# Mutating a minibinder against a Clostridium DUF3783 protein

The target is a DUF3783 domain-containing protein from Clostridium.

Target sequence: MLENSKCVLAYKLSDEELEKLKIANLKIVKLEPEMWDMKIKDIIDGFRFEKYKSDMPEEKFIIFNNCESQELHKIISLVRSEIKGGILATVTPTTREWTLEFLLKHLIRERDFMSRN

Starting minibinder: SAEAVLAIIDEVEDRLEAIADKYNEDLSDKEKNKIFDELLKIANEYLDELKGSDDPSEKKARKMIKFMKLSLKEDEKEGRAPDPHIFNIDLLQ

Predicted starting complex, target first:
Amino acid sequence: MLENSKCVLAYKLSDEELEKLKIANLKIVKLEPEMWDMKIKDIIDGFRFEKYKSDMPEEKFIIFNNCESQELHKIISLVRSEIKGGILATVTPTTREWTLEFLLKHLIRERDFMSRN
Amino acid sequence: SAEAVLAIIDEVEDRLEAIADKYNEDLSDKEKNKIFDELLKIANEYLDELKGSDDPSEKKARKMIKFMKLSLKEDEKEGRAPDPHIFNIDLLQ
């Protein structure tokens, strides 16, 4: 059985940006578009099953898993000082069961809705 | 402030979650629809309570609740379990 480790899921970040995430002392899990059909929990547990996909988001995502609330607030501020753009989110009991594709597209809809006046 | 928005959203999510937890796949369509009707009713009550506010935090919270409502309607349409949460955390910044 694999432990639910504290980690950060990073999608489309540059190597320089990934290095900045190490400030938070978090294990980094790199997300690839080819993981689109994998559930978030399985990606976190280290399983890999990749399929071709051409229609995945091109935006950056930084998704925190198993971080304490007080620590998370500090991490968000630090990340925003060092990394520009992208969508920040957390893994929840609900999103753990989602595929990568469903999660990323849901986060885009949420961000877009919140940015409308 | 972010704390004010989160306080409102935490209350809304807690109340909606209590109802959403009654949902399971073994329920009849009638029972499932009743749960969604109750969730949407509660969401609408909060939207009405916050209507017309000039407070920036209440305006932002109201917008988040509107998204929750849309997401719940999509869950119902697609036959998914209701999920009355906001997942994007940039709102804290």

All structures and changes in binding described here are computational predictions, untested by experiment.

## S71D and D83N

What happens when the binder gains an aspartate in helix 3 and loses one in the following loop? The variant ranks far better and becomes the running best. S71 only grazes the target's H106, whereas D71 forms a salt bridge with its R109. Meanwhile, D83's hydrogen bond and packing with target T94 give way to N83 resting against W98. The new charge pair plausibly helps, but the two mutations share the credit.

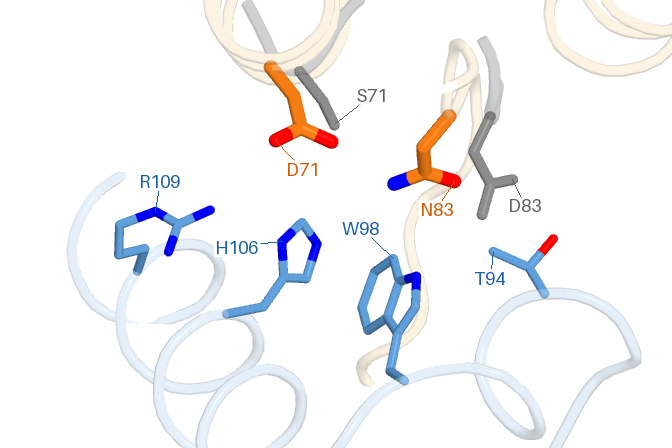
S71D and D83N near target T94, W98, H106 and R109, with old side chains gray, new ones orange and target residues blue. Here and below, any dashes link polar atoms that lie close in one sampled model; a bond that most other predictions lack is treated as absent in the text.

## F87M

Can methionine replace an aromatic ring in the binder's loop? It ranks better, and F87M is carried forward. M87 keeps the packing against target T92, T95, W98 and H106 and the backbone hydrogen bond to E110. It gives up T94, but reaches L103 and L107 and adds a hydrogen bond to the backbone of T90. The flexible chain probably fits this largely hydrophobic pocket more easily than a rigid ring. Nearby, binder D71, N83 and H85 settle against target H106, T94 and T92, respectively.

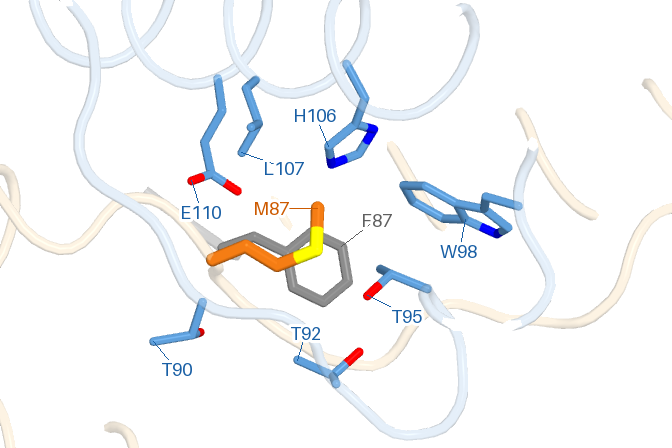
F87M among target T90, T92, T95, W98, H106, L107 and E110.

## N83Q

Is there room to lengthen this loop amide by one carbon? The variant ranks far worse than the running best. Q83 still lies against target T94 and W98 and even adds a hydrogen bond to W98, while binder N88 loses its packing against target E110. The longer side chain may disturb the loop, though these contacts hardly account for so large a drop.

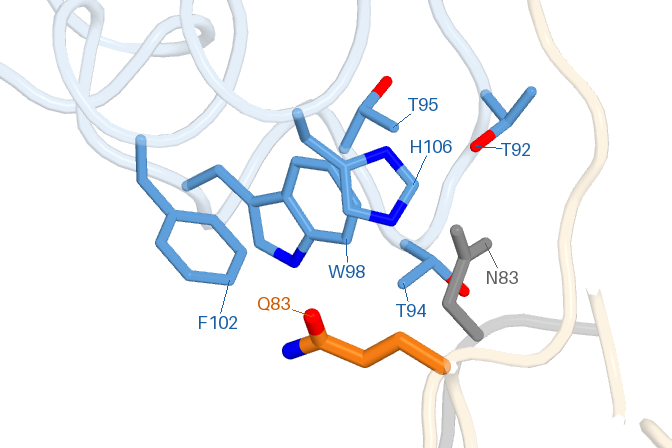
N83Q with target T94, W98 and their neighbors.

## H85R and L91T

How does the loop take an arginine at 85 and a threonine at 91? The pair ranks worse. H85 rests on target T92, which R85 only brushes. L91 spans target E110 and M114, while the smaller, more polar T91 keeps just M114. Both mutations thin out the packing, so either could be responsible.

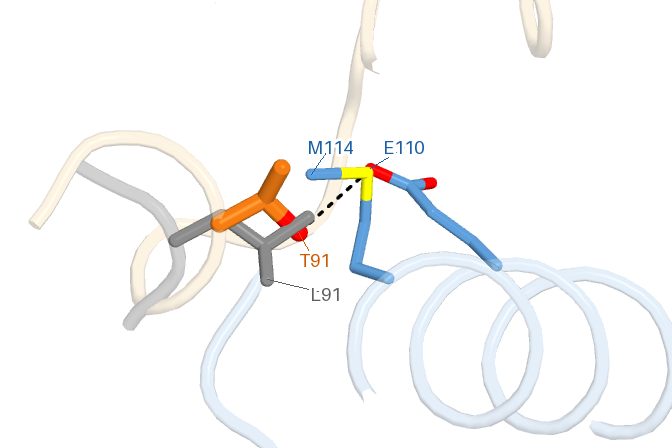
L91T beside target E110 and M114.

## F67M and Q93E

What about methionine in helix 3, together with glutamate at the binder's last position? This combination ranks worse. F67 lies across target H106, R109, E110 and F113; M67 picks up M114 but lets go of H106 and R109. Binder K66, D71 and N83 also lose packing, and D71 ends up near the like-charged target E110. Position 93 only skims target I76 either way, so the missing ring is the likelier cause.

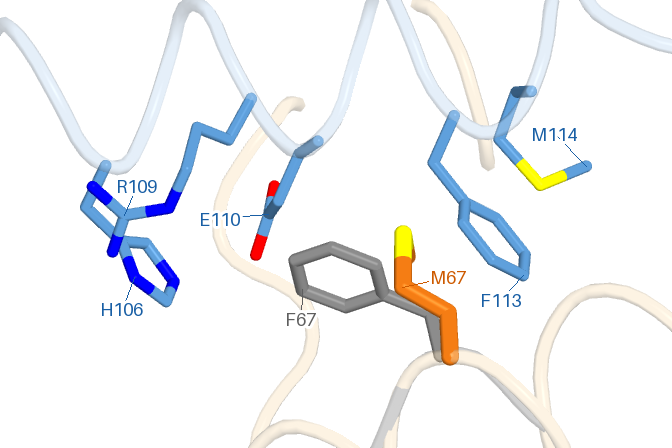
F67M against target H106, R109, E110, F113 and M114.

## F67I and Q93E

And if isoleucine takes position 67, again alongside Q93E? The variant ranks far worse. Its binding mode cannot be modelled reliably, so there are no new contacts to interpret. Because Q93E appears in both variants, the comparison suggests that a short, branched side chain replaces F67 even less well than methionine does.

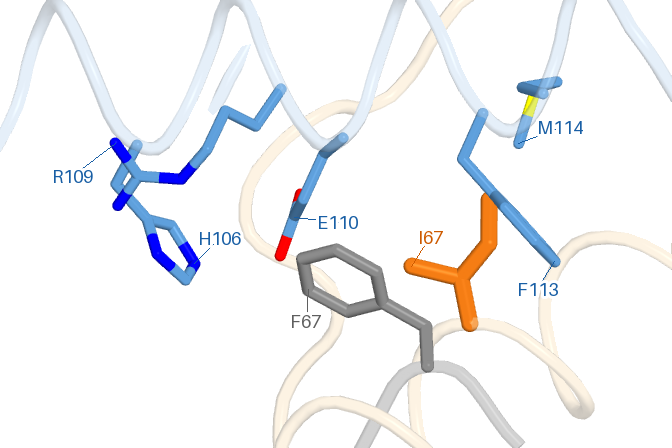
F67I with target H106, R109, E110, F113 and M114.

## K63D and R80K

Can the binder reverse a charge in helix 3 and swap arginine for lysine in its loop? Together, these mutations rank far worse. K63 lies along target F113 and M114 and hydrogen-bonds to the backbone of M114 and R116. D63 trades all of this for contact with N117, being short and unable to donate to backbone carbonyls. Binder position 80 stays against target F102, and binder N88 gains hydrogen bonds to target L107 and E110, leaving K63D the main suspect.

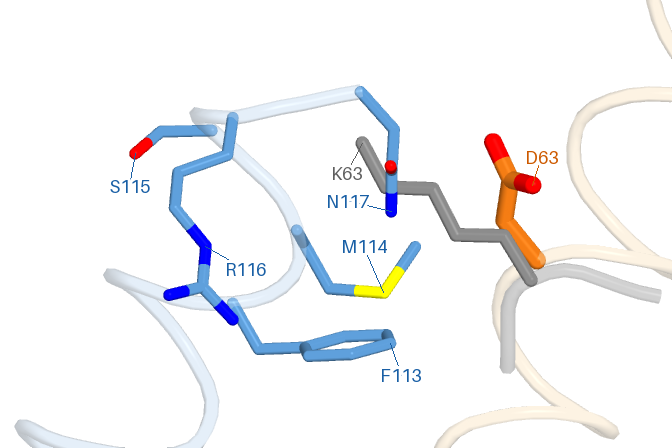
K63D near target F113, M114, S115, R116 and N117.

## N83G and D90R

What follows from removing one loop side chain and flipping another's charge? The design ranks far worse. G83 scarcely reaches target T94 and W98, where N83 was packed. Binder D90 pairs with the target's R80, but R90 forms a salt bridge with E110 instead. The binder shifts position, and its M87 loses the backbone hydrogen bonds to target T90 and E110. A looser loop, a redirected charge or both could be behind the shift.

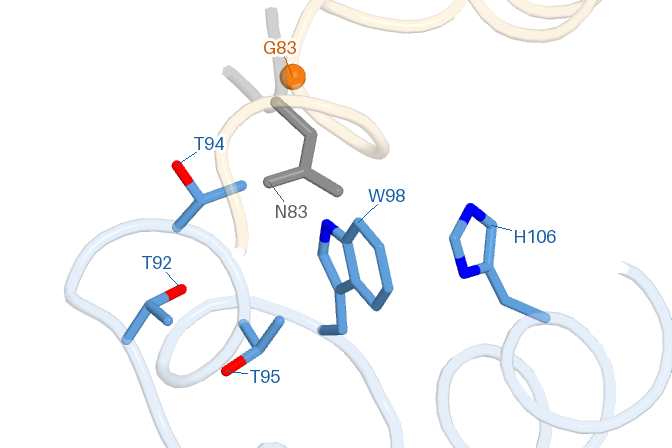
N83G with target T92, T94, T95, W98 and H106.

## K66F and L70M

Does helix 3 benefit from phenylalanine at 66 and methionine at 70? The variant ranks worse. Both original side chains lean on target F113. F66 keeps that contact, but M70 has no consistent partner. Pairing two aromatic rings brings no net gain here, perhaps because leucine's support is lost at the same time.

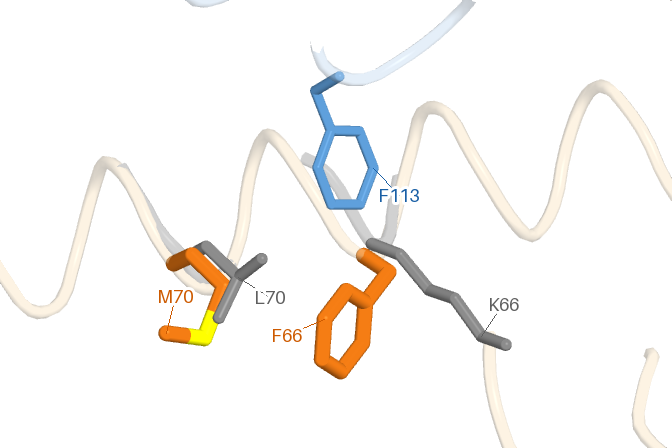
K66F and L70M beside target F113.

## P82D

How does aspartate fare in place of a loop proline? It ranks far worse. P82 hardly contacts target T94, whereas D82 packs against W98. Binder D71 gains a salt bridge with target R109 but leaves H106, and binder H85 comes off target T92. Proline restricts the backbone, so its value may lie in shaping the loop for its neighbors.

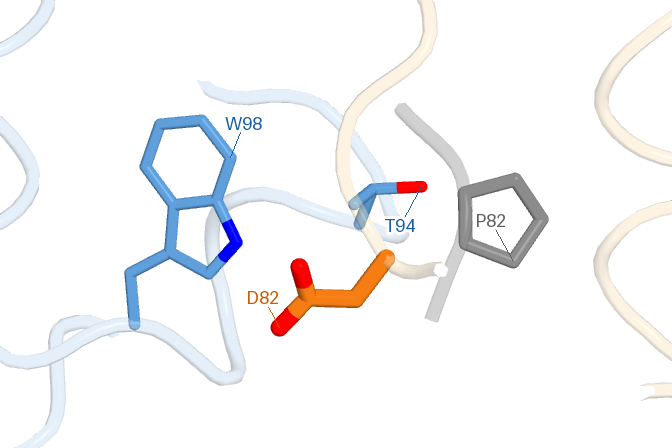
P82D near target T94 and W98.

## D71Q

Would a neutral amide serve at position 71? The mutation ranks worse. Q71 keeps aspartate's packing against target H106 and adds a hydrogen bond to it, but binder M87 loses touch with that histidine. The longer side chain may compete with M87. It also gives up the negative charge near target R109, which could matter even though that salt bridge comes and goes between models.

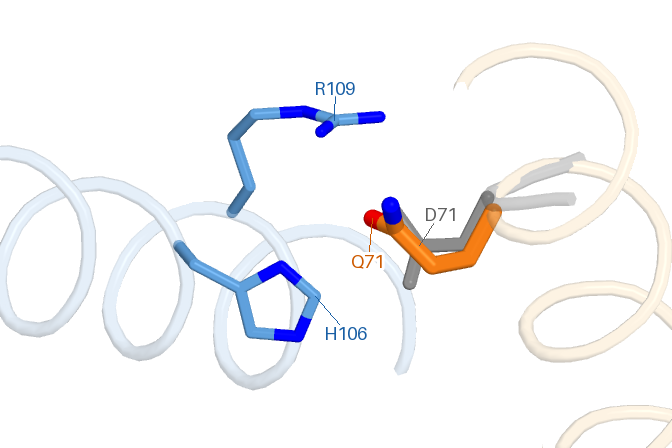
D71Q with target H106 and R109.

## L6D and I89V

What do an aspartate in helix 1 and a smaller loop hydrophobe do together? They rank better, and both join the running best. Position 6 only grazes target H73, before and after. V89 keeps isoleucine's packing against target I76, L88, A89 and T90 and its hydrogen bond to the L88 backbone, while dropping F64 and L72. Valine may sit more comfortably beside this target strand, but the contacts do not explain the gain, and L6D could contribute.

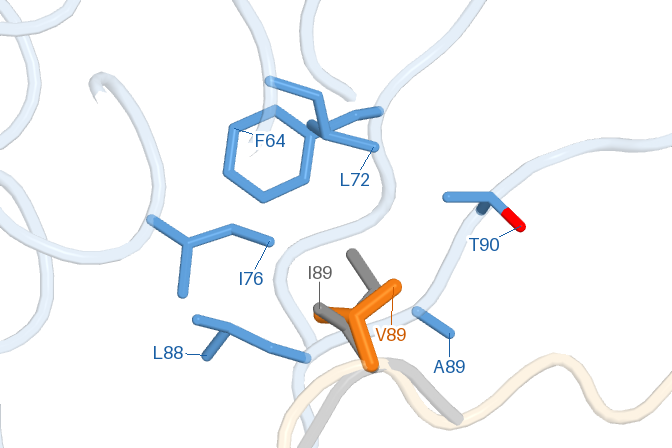
I89V among target F64, L72, I76, L88, A89 and T90.

## M64Y and N83L

Does the binder accommodate tyrosine in helix 3 and leucine in the loop? This variant ranks far worse. Position 64 stays against target M114. L83 retains T94 and W98 and extends to H106, while binder D71 loses its hydrogen bond and packing with that histidine and binder H85 leaves target T92. As with N83Q, replacing asparagine seems to unsettle its neighbors, although M64Y may share the blame.

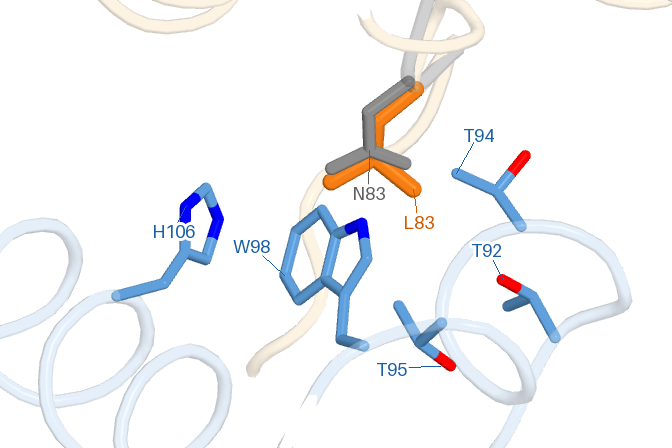
N83L with target T92, T94, T95, W98 and H106.

## H85D

Can aspartate stand in for the loop histidine? The result ranks far worse. Both residues pack against target T92, so the contacts leave the drop unexplained. One possibility is that a small, charged carboxylate is costly to shield from water here.

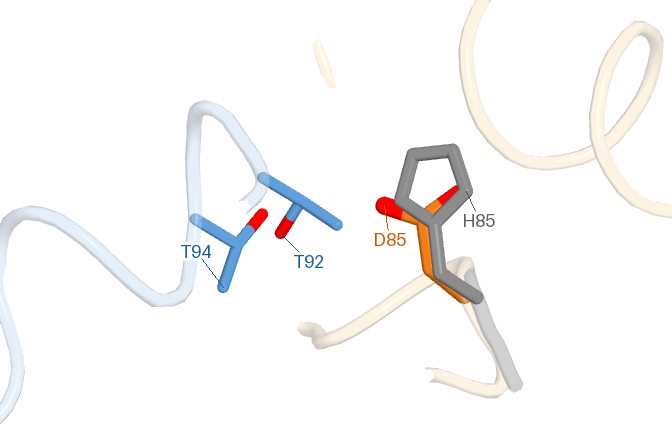
H85D beside target T92 and T94.

## V89I and Q93L

What if isoleucine returns to 89 and the binder ends in leucine? The pair ranks worse. I89 keeps valine's contacts and regains target F64, while L93 packs against H73 and I76, which glutamine only brushed. More hydrophobic contact does not pay off. This fits a preference for valine at 89, without separating it from the effect of Q93L.

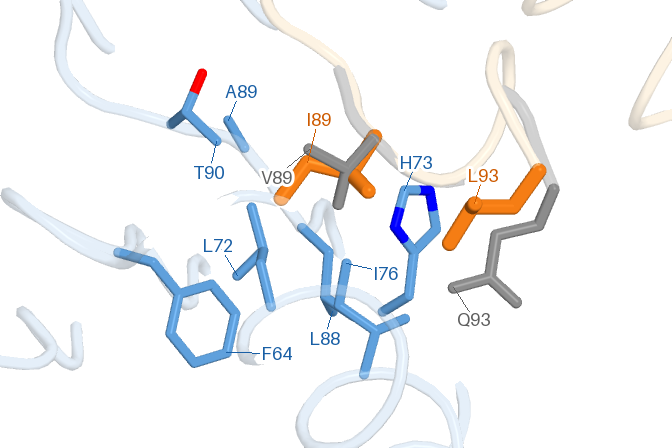
V89I and Q93L near target F64, H73, I76, L88 and surrounding residues.

## F67Y and D90L

How do a hydroxyl on the helix 3 ring and a leucine at loop position 90 fare? They rank far worse. Y67 stays on target H106, E110 and F113 and hydrogen-bonds to R109, which also gains salt bridges with binder D71 and E74. However, binder K66 leaves target F113, and L90 merely rests against the target's R80, where D90 formed a salt bridge. Losing that charge pair is a plausible cause, though tyrosine is not cleared.

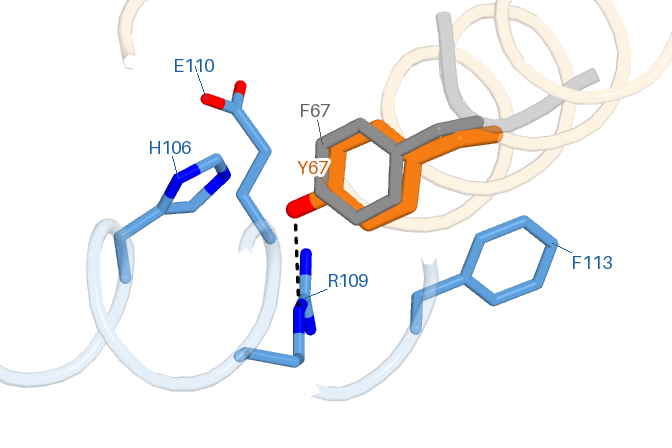
F67Y against target H106, R109, E110 and F113.

## M64L and N88K

What comes of leucine in helix 3 plus lysine in the loop? The variant ranks worse. L64 packs against target M114, as methionine did. N88 rests on target E110 and hydrogen-bonds to it through the backbone, but K88 hardly reaches it despite the opposite charge. Binder V89 also loses its backbone bond to target L88, hinting that asparagine helps hold this stretch in place.

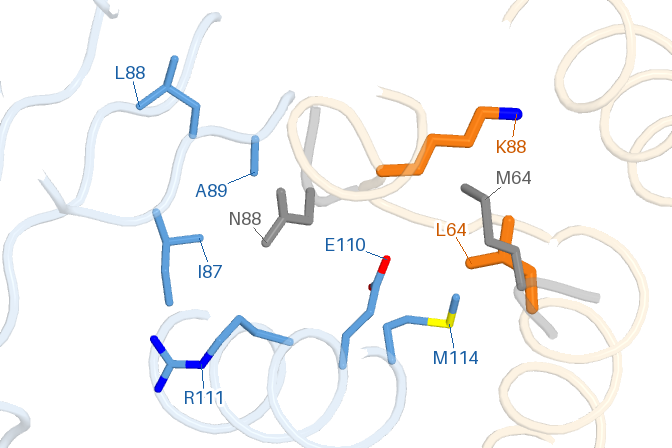
N88K and M64L near target L88, E110, R111 and M114.

## V89L and D90Q

Can these adjacent loop positions take leucine and glutamine? The combination ranks worse. L89 keeps valine's contacts and adds target F64. Q90 exchanges the salt bridge with target R80 for packing against L88 and a hydrogen bond to its backbone. Binder L91 and Q93 gain contacts, but D71 loses target H106 and M87 loses its backbone bond to target T90. Extra bulk, lost charge or both may be responsible.

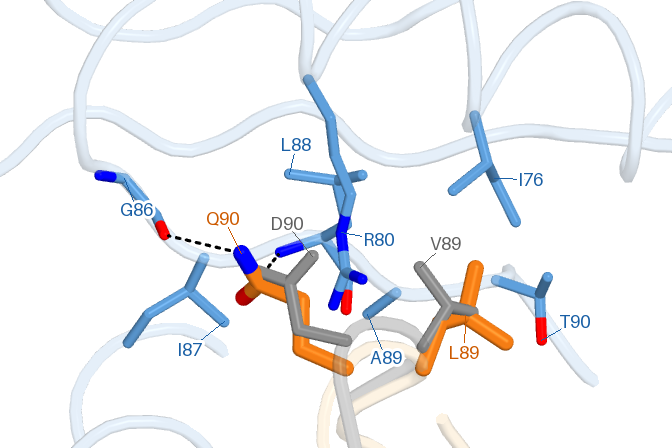
V89L and D90Q with target I76, R80, L88, A89 and T90.

## The final design

The best design overall carries L6D, S71D, D83N, F87M and I89V. It ranks far better than the starting minibinder, and its interface is predicted with confidence.

Final sequence: SAEAVDAIIDEVEDRLEAIADKYNEDLSDKEKNKIFDELLKIANEYLDELKGSDDPSEKKARKMIKFMKLDLKEDEKEGRAPNPHIMNVDLLQ

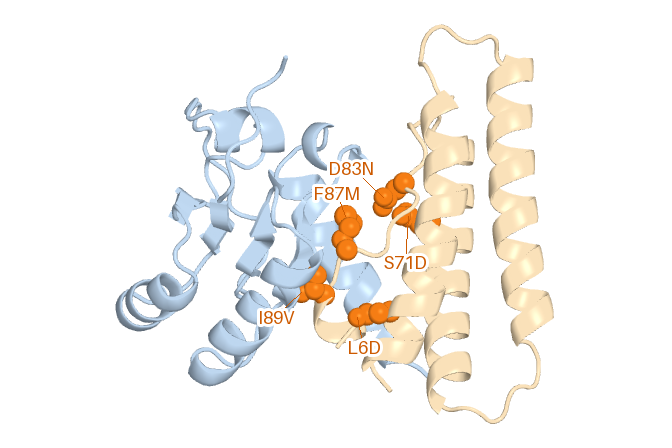
The final complex, with the target pale blue, the binder pale orange and side chains that differ from the start as orange spheres.

## What this target wants

Along binder helix 3, the predictions favor phenylalanine at 67 across the target helix bearing H106, R109, E110 and F113. Around it, K66 and L70 lean on target F113, and the long, hydrogen-bond-donating K63 reaches the backbone of target M114 and R116. A short acidic residue suits position 71, near target H106 and R109.

In the binder's loop, they favor flexible methionine at 87, in the pocket lined by target W98, L103 and L107. Position 89 appears to want a compact hydrophobe beside target I76 and L88, and position 90 an aspartate facing target R80, though neither is tested alone. P82, N83, H85 and N88 seem to support this arrangement, including the backbone hydrogen bonds to the target's strand.

The clearest things to avoid are aspartate at binder 82 or 85 and glutamine at 71 or 83. Paired mutations also argue against replacing F67, making 63 acidic or removing the charge at 90. An added contact often comes with a poorer ranking, so the predictions favor side chains that fit while leaving their neighbors' interactions intact.